The target was HxsD, a His-Xaa-Ser system protein from Kosakonia, or possibly one domain of it. Its binding site combined helical surface, strands and loops, and the binder was a 116-residue nanobody.

Target sequence: MNYINRISSNPWDYTLYQIIDGGFVLKVIFSEGVYKVDIERYFLFAADEIIKPLDAEYMKVLLESIRCDYARFQSQEITKESVSDWLCYCG

Starting nanobody: QVQLQESGGGLVQAGGSLRLSCVASGRTSGLNSTVWFRQAPGKERKFVAAIINGRIFSAESVKGRFTISRDNAKNTVHLQMNSLKPEDTAVYYCHSNDLEERKAYWGKGTQVTVSS

The predicted pose of the binder on its target:
Amino acid sequence: MNYINRISSNPWDYTLYQIIDGGFVLKVIFSEGVYKVDIERYFLFAADEIIKPLDAEYMKVLLESIRCDYARFQSQEITKESVSDWLCYCG
Amino acid sequence: QVQLQESGGGLVQAGGSLRLSCVASGRTSGLNSTVWFRQAPGKERKFVAAIINGRIFSAESVKGRFTISRDNAKNTVHLQMNSLKPEDTAVYYCHSNDLEERKAYWGKGTQVTVSS
């Protein structure tokens, strides 16, 4: 049983999870370098910080902001390992 | 290696307050987040609150009642729980991550019991 539900995604672009009784985790794909290595980064958002989570145009604008100004969102970045722990109830 | 230890749990009547602590020890310089989860008997762990590089996040069910803060000098994160309700009864766990080492850590939990 997961505490985080996948609620929208676009392959090779992003995945949005909603935390039960909480905000969101947003997985964003970044492509870097000459050979376009994909890097997954995860960001925690409060419930009121993503107001249209199912609106594709809204999400596109948010993703552009994250990719263009990563430093602004770094303060809310979490590890893939944390998200994996939250998705997998092992304790 | 990092070790997390929760403390401050106990039995309290509804409307009361408790202050939980999560103390980190070991190689703590890379830790950038602390998240509180809670697990009621027979239920899944649920998100409660987080502090990530000074930024605070809270579950809707605890907003206005619980406050999370960090004491950098003591490598300690606190969860101040006010206006407690019987539905807050759970084992409370702290969880931290280190972005550079790509590791995450759990504490062993502390029991909070709120009687009506």
């Amino acid at each position: 049983m997961n505490y985080i539900n996948r609620i929208s995604s676009n392959p090779w672009d992003y995945t949005l999870y909603q935390i039960i009784d909480g905000g969101f985790v947003l997985k964003v794909i970044f492509s870097e370098g000459v050979y376009k290595v994909d890097i997954e980064r995860y960001f925690l958002f409060a419930a009121d910080e993503i107001i249209k989570p199912l609106d594709a145009e809204y999400m596109k604008v948010l993703l552009e902001s994250i990719r263009c100004d990563y430093a602004r969102f770094q303060s809310q970045e979490i590890t893939k390992e944390s998200v994996s722990d939250w998705l997998c109830y092992c304790g | 290696q990092v070790q997390l230890q929760e403390s401050g749990g106990g039995l309290v009547q509804a409307g009361g307050s408790l202050r939980l602590s999560c103390v980190a020890s070991g190689r703590t310089s890379g830790l950038n987040s602390t998240v509180w989860f809670r697990q009621a008997p027979g239920k899944e762990r649920k998100f409660v609150a987080a502090i990530i590089n000074g930024r605070i996040f809270s579950a809707e069910s605890v907003k206005g009642r619980f406050t999370i803060s960090r004491d950098n000098a003591k490598n300690t994160v606190h969860l101040q729980m006010n206006s407690l309700k019987p539905e807050d009864t759970a084992v409370y766990y702290c969880h931290s991550n280190d972005l550079e080492e790509r590791k995450a850590y759990w504490g062993k939990g502390t029991q909070v019991t709120v009687s009506s």

All structures and outcomes here were computed, with binding judged from models of the complex rather than measured. Numbering is sequential along each chain and follows no antibody scheme.

The site included the target's helical residues Glu49, Glu81, Ser82, Asp85, Trp86 and Tyr89, strand residues Ile19 and Leu44 to Ala46, and loop residues Asp21 and Ser75 to Thr79. The nanobody met it with both its CDR loops and its framework. Each trial edited the running best, initially the starting nanobody, and was compared with it.

Trial 1 made Val35Asp in CDR1 and Ile52Val in CDR2. Val35 had rested against target Trp86, and Ile52 against target Leu44 and Gln76. Predicted binding was reduced, and the complex could not be modelled reliably. Burying a charge against tryptophan is usually costly, though shortening residue 52 may also have contributed.

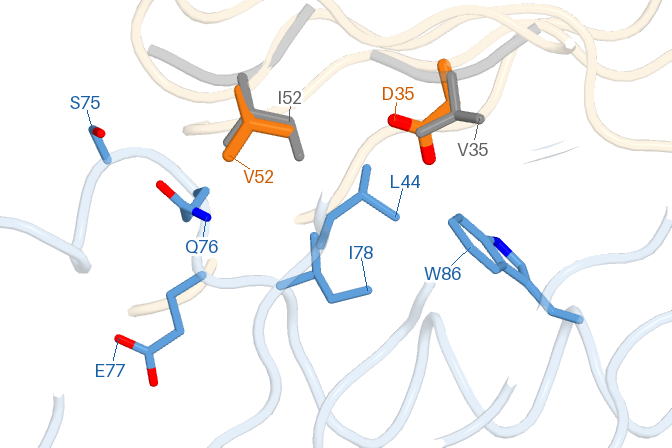
Val35Asp and Ile52Val near target Trp86, Leu44 and Gln76, with old side chains gray, new ones orange and target residues blue. Throughout, dashed lines are the polar contacts of just the one model drawn; the text counts only contacts that most of the models share.

Trial 2 combined Arg55Thr and Phe57Tyr in CDR2. Arg55 had formed a salt bridge with target Glu49 and a hydrogen bond with target Gln76, while Phe57 covered the target's Leu44, Phe45 and Ala46. The modelled interface deteriorated, leaving no dependable placement. Either the removed charge or a hydroxyl added over a hydrophobic patch could have been responsible.

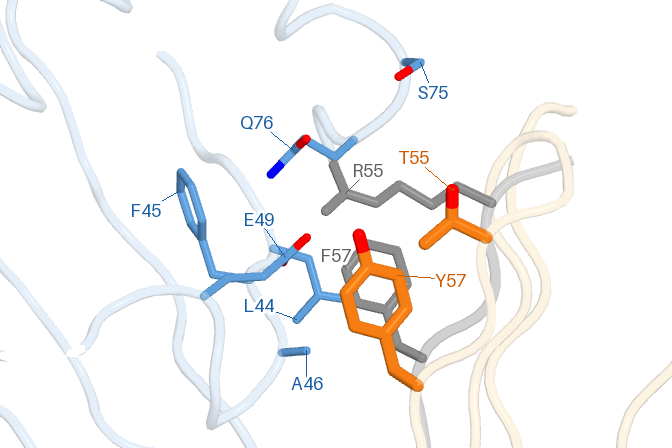
Arg55Thr and Phe57Tyr beside target Leu44 to Ala46, Glu49 and Gln76.

Trial 3 made His95Arg and Asp98Leu in CDR3. His95 had touched target Ser82 and hydrogen-bonded to target Asp85, whereas Asp98 only grazed target Thr79. Predicted binding was reduced, with the binder's position uncertain. Histidine's closer involvement made its replacement the likelier cause.

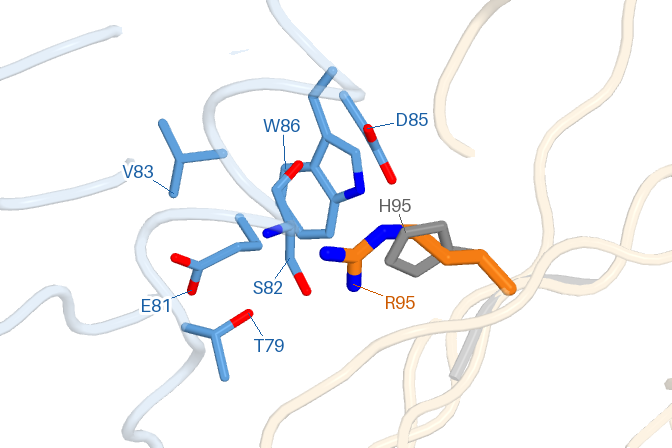
His95Arg, overlaid on the earlier design's pose, near target Ser82, Asp85 and Trp86.

Trial 4 tested Phe57Arg alone, replacing the ring over target Leu44 to Ala46. The modelled interface deteriorated, and no trustworthy arrangement emerged. A charged side chain probably suited this largely hydrophobic patch poorly, even with the target's acidic Glu49 nearby.

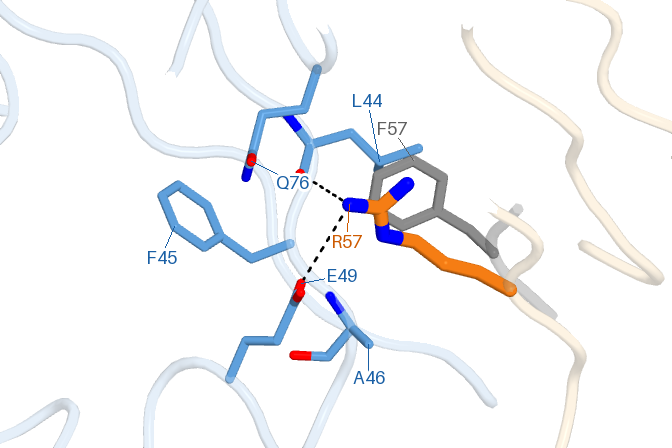
Phe57Arg near target Leu44, Phe45, Ala46 and Glu49.

Trial 5 paired Ile52Leu with Arg55Asn. Ile52 had contacted target Leu44 and Gln76, and Arg55 target Glu49 and Gln76. Predicted binding was essentially unchanged, so the running best stayed. Leu52 kept the old contacts and added target Ile78, while Asn55 hydrogen-bonded to target Ser75. The lost salt bridge was apparently dispensable, or offset by these gains.

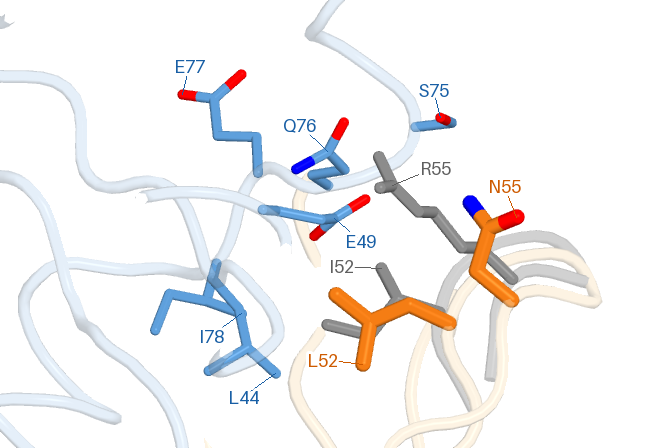
Ile52Leu and Arg55Asn near target Leu44, Glu49, Ser75, Gln76 and Ile78.

Trial 6 joined Phe57Tyr to Arg102Phe in CDR3. Phe57 had lain on target Leu44 to Ala46, and Arg102 had brushed target Thr79 and Glu81. Predicted binding was reduced, without a reliable model of the complex. Tyrosine had now appeared in two such pairs, casting suspicion on its hydroxyl, although it was never tested alone.

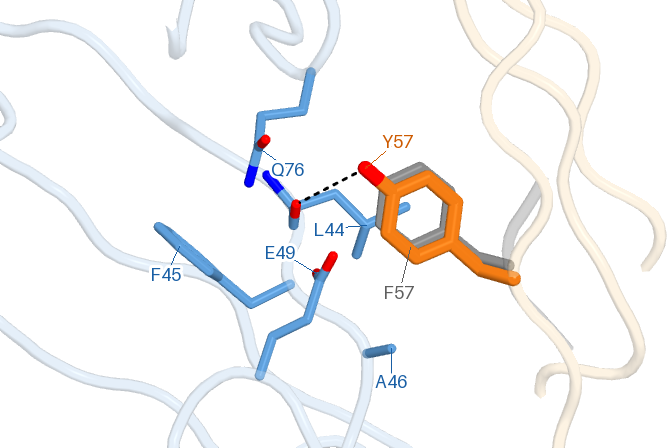
Phe57Tyr beside target Leu44, Phe45 and Ala46.

Trial 7 made Leu99Arg and Arg102Gly in CDR3. Leu99 had nestled against target Glu77, Ile78 and Thr79, while Arg102 lightly touched target Thr79 and Glu81. The modelled interface held level, and neither edit was kept. Arg99 only skimmed target Gln74 and Glu77, and Gly102 remained peripheral. Leucine's close fit therefore seemed replaceable, at least in this combination.

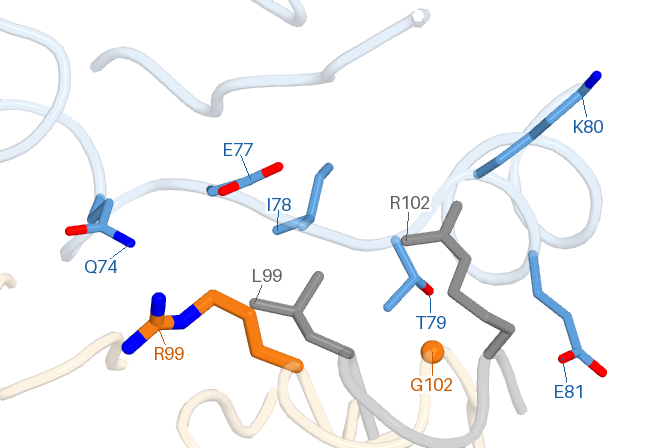
Leu99Arg and Arg102Gly near target Gln74 and Glu77 to Glu81.

Trial 8 isolated His95Arg, at the residue contacting target Ser82 and Asp85. Predicted binding was reduced, and the binder again lacked a dependable placement. This edit alone could thus account for trial 3. Arginine might have complemented the aspartate's charge, but it was probably too long for the space histidine occupied.

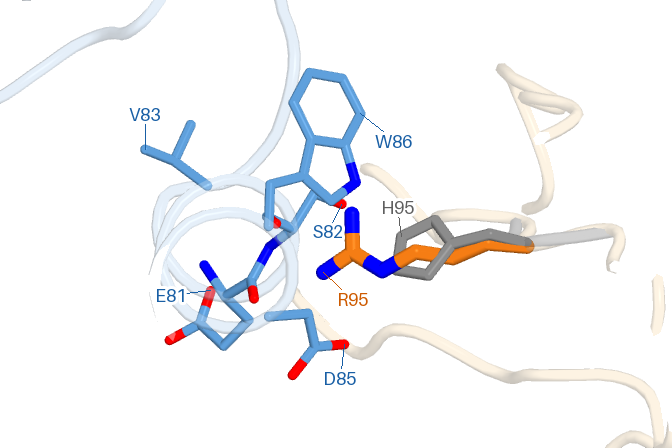
His95Arg, overlaid on the earlier design's pose, beside target Glu81, Ser82, Asp85 and Trp86.

Trial 9 made Asn97Leu in CDR3, where asparagine had touched target Thr79 and hydrogen-bonded to its backbone. The modelled interface deteriorated, leaving the arrangement of the partners uncertain. Leucine is similar in size but its side chain cannot hydrogen-bond, suggesting that this position needed polarity.

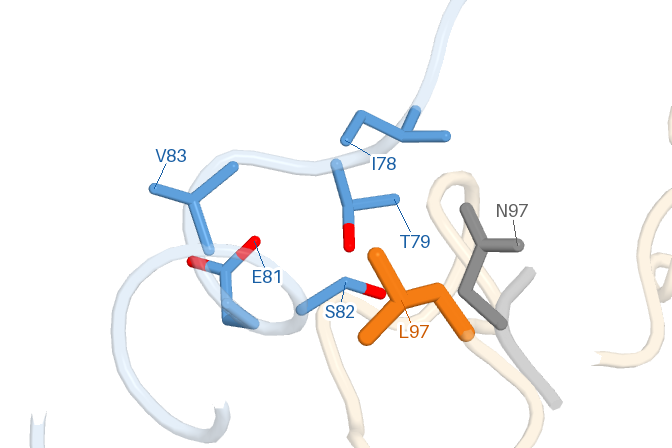
Asn97Leu, overlaid on the earlier design's pose, near target Thr79 and Ser82.

Trial 10 combined Asn97Asp and Glu101Leu. Asn97 had bonded to the backbone of target Thr79, while Glu101, also in CDR3, had no consistent target contact. Predicted binding was greatly improved, and both edits entered the running best. Asp97 kept the backbone bond and added hydrogen bonds to target Thr79 and Ser82, while binder His95 settled against target Asp85. Leu101 stayed clear of the target. A carboxylate accepting bonds from hydroxyl groups offered the likeliest explanation, though neither edit was isolated.

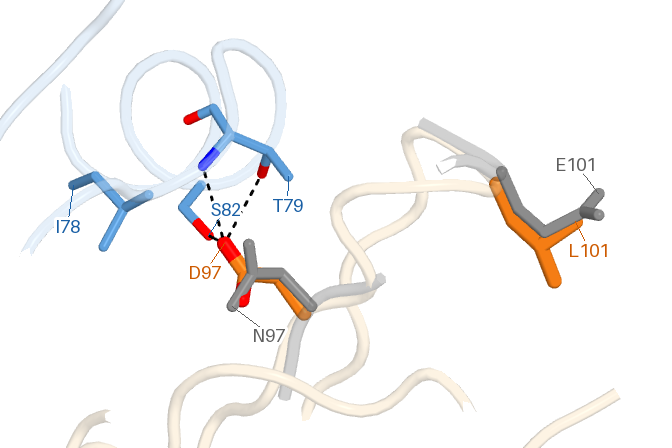
Asn97Asp and Glu101Leu, with target Ile78, Thr79 and Ser82.

Trial 11 made Val35Ala and, in CDR3, Ala104Glu. Val35 had touched target Trp86, and Ala104 target Glu81. Predicted binding was reduced. Ala35 still reached the tryptophan, but Glu104 lay against target Ser82, close to the like charge of target Asp85. Binder His95 lost its contacts with both. Repulsion may have disturbed this region, outweighing a new salt bridge from binder Arg45 to target Asp85, although the smaller residue 35 could also have mattered.

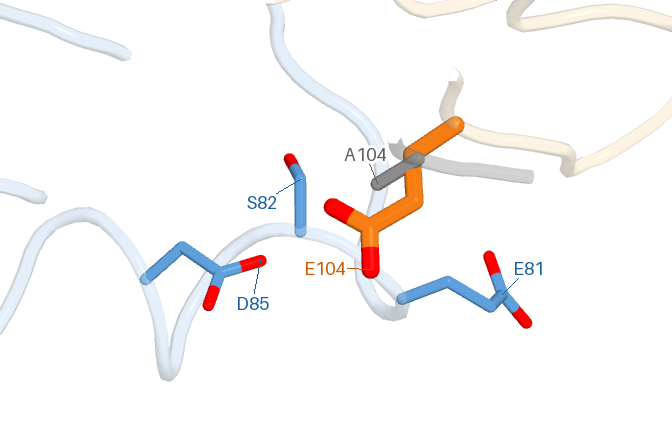
Ala104Glu near target Glu81, Ser82 and Asp85.

Trial 12 made Ile56Pro in CDR2 and Glu100Ala in CDR3, neither original residue having a persistent target contact. Predicted binding was about the same, and the running best stood. The replacements also stayed off the target, which probably explained their tolerance, although binder Ile52 lost contact with target Leu44 and binder Arg55 lay less closely against target Gln76.

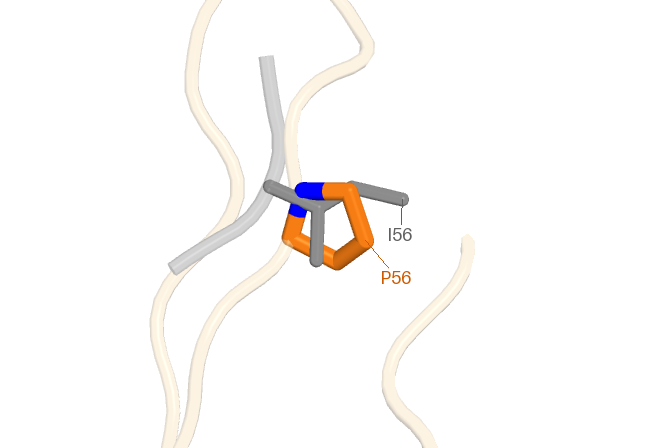
Ile56Pro, with no target residue close enough to draw.

Trial 13 paired Arg55Leu with Arg102Gly. Arg55 had bridged to target Glu49 and contacted target Ser75 and Gln76, while Arg102 grazed target Glu81. The modelled interface neither improved nor deteriorated appreciably, so the edits were dropped. Leu55 still rested on target Ser75 and Gln76, and Gly102 remained marginal. Again the salt bridge seemed optional, perhaps because water competes well for such pairings.

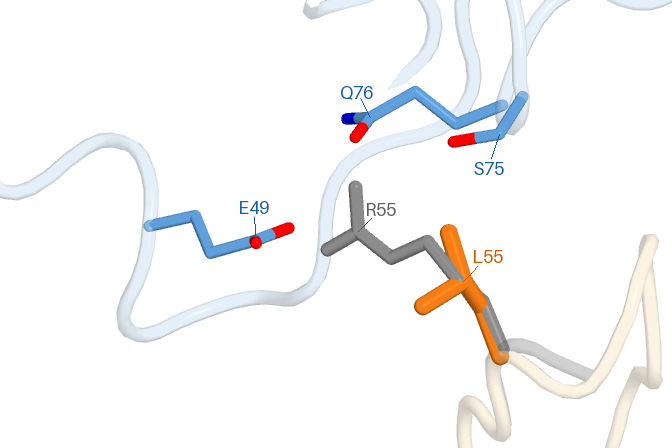
Arg55Leu near target Glu49, Ser75 and Gln76.

Trial 14 tested Phe57Ile, exchanging the ring that covered target Leu44 to Ala46. The modelled interface improved, making this the running best. Ile57 touched the same residues, while binder Ile52 lost contact with target Leu44. The contacts did not explain the gain, but a hydrophobic side chain evidently could serve here without being aromatic.

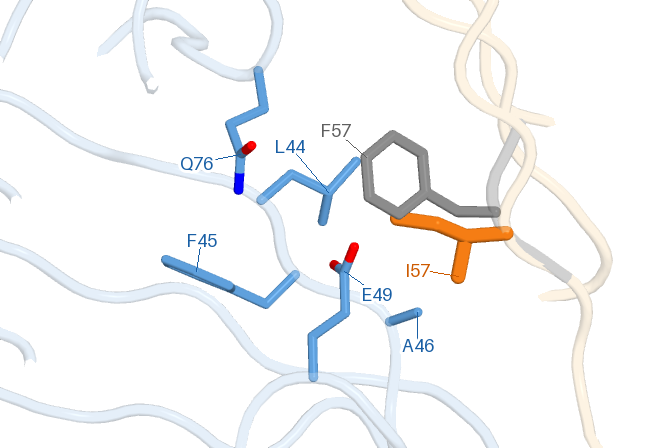
Phe57Ile beside target Leu44, Phe45 and Ala46.

Trial 15 made Leu99Met, at the residue lying along target Glu77 to Thr79. Predicted binding was effectively unchanged, and leucine was retained. Methionine preserved those contacts, as might be expected from its similar bulk and hydrophobicity. Binder Arg45 lost a hydrogen bond to target Tyr3 at little apparent cost.

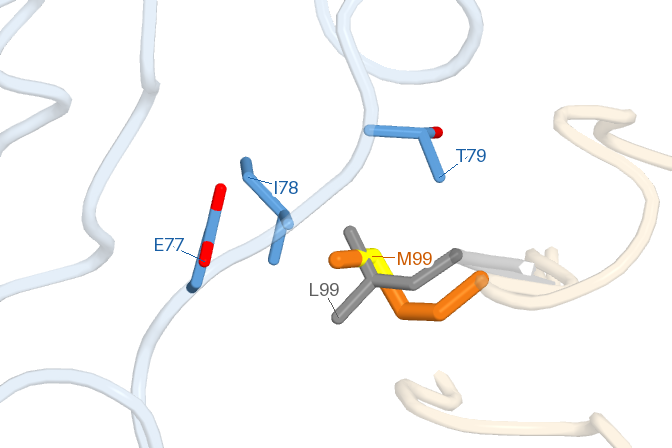
Leu99Met against target Glu77, Ile78 and Thr79.

Trial 16 combined Val35Ile and Arg102Asn. Val35 had contacted target Trp86, and Arg102 had just reached target Glu81. The modelled interface deteriorated sharply. Ile35 still met the tryptophan, and Asn102 gained hydrogen bonds to the backbone of target Lys80 and Glu81. Binder His95 gained a bond to target Trp86 but lay less snugly against target Asp85. Crowding by isoleucine was one possibility, though the contacts did not account for so large a loss.

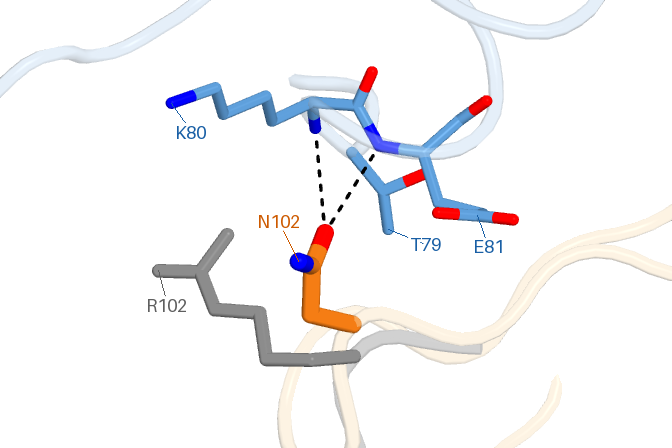
Arg102Asn near target Thr79, Lys80 and Glu81.

Trial 17 made Asn32Thr in CDR1 and Ile57Trp. Asn32 had hydrogen-bonded to the backbone of target Glu77, and Ile57 had covered target Leu44 to Ala46. Predicted binding was improved, and both edits joined the running best. Thr32 made no lasting contact, whereas Trp57 covered the same patch and hydrogen-bonded to the backbone of target Gly22. Framework residues Phe37 and Glu44 also reached target Cys90. Tryptophan plausibly helped by combining a broad hydrophobic face with a well-placed donor, but its share was not isolated.

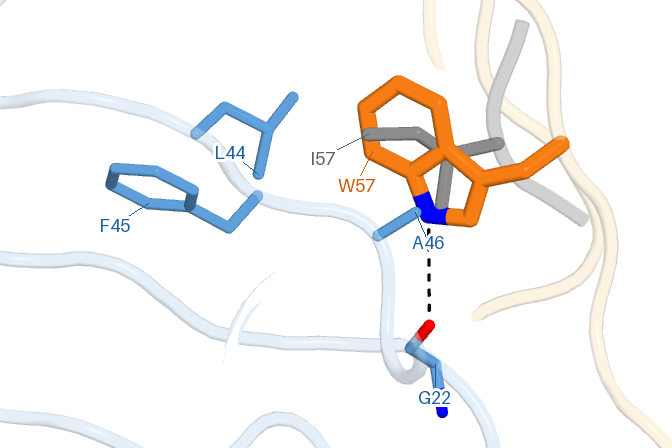
Ile57Trp with target Gly22, Leu44, Phe45 and Ala46.

Trial 18 paired Leu99Ala with Ala104Ser. Leu99 had contacted target Glu77 to Thr79, and Ala104 target Glu81. Predicted binding was greatly reduced. Ala99 merely brushed target Thr79, while Ser104 kept its contact and added a hydrogen bond to target Asp85. Lost bulk at 99 may have mattered, but arginine had been tolerated there with little contact, so a polar group at 104 was also suspect.

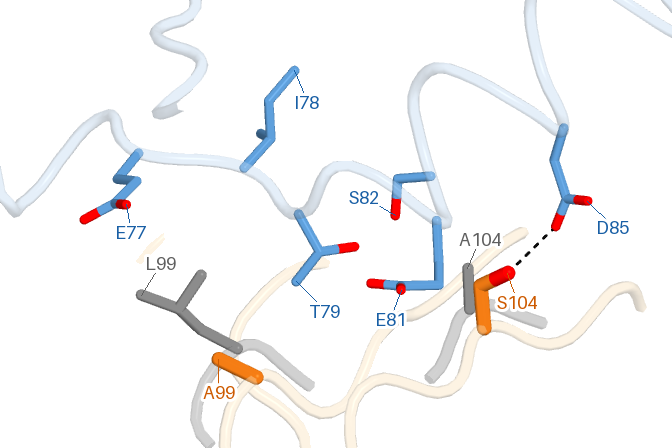
Leu99Ala and Ala104Ser near target Glu77 to Thr79, Glu81 and Asp85.

The overall best was the design from trial 17, carrying Asn32Thr, Phe57Trp, Asn97Asp and Glu101Leu. Its interface was confidently modelled, and its predicted binding was greatly improved over the start.

Final nanobody: QVQLQESGGGLVQAGGSLRLSCVASGRTSGLTSTVWFRQAPGKERKFVAAIINGRIWSAESVKGRFTISRDNAKNTVHLQMNSLKPEDTAVYYCHSDDLELRKAYWGKGTQVTVSS

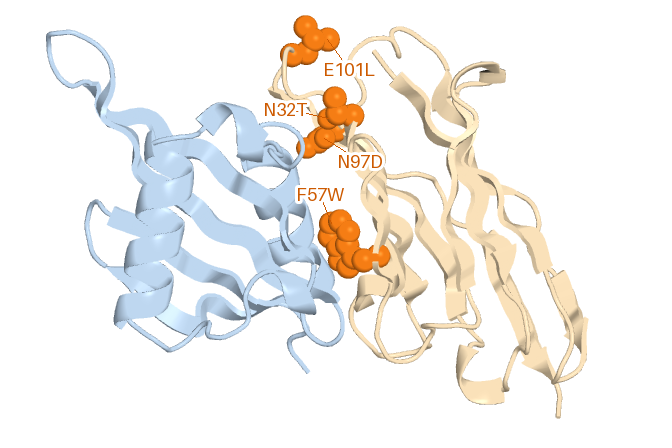
The final complex, with the target pale blue, the binder pale orange and side chains differing from the start as orange spheres.

The predictions favored a small polar residue at binder position 97, best of all aspartate in the design also carrying Leu101, facing target Thr79 and Ser82. They favored His95 against target Ser82, Asp85 and Trp86, and a hydrophobic residue at 57 over target Leu44 to Ala46, with tryptophan also reaching target Gly22. Around these, binder Val35, Phe37 and Trp106 enclosed target Trp86, while binder Ala59 to Ser61 held target Asp21, although of these only Val35 was varied. Binder positions 55, 56 and 100 appeared more forgiving.

The clearest things to avoid, each tested alone, were arginine at 57 or 95 and leucine at 97. On weaker evidence from paired edits, the predictions favored keeping valine at 35, a long side chain such as leucine or methionine at 99 and alanine at 104, while avoiding tyrosine at 57 and an acidic residue at 104, beside the target's Asp85.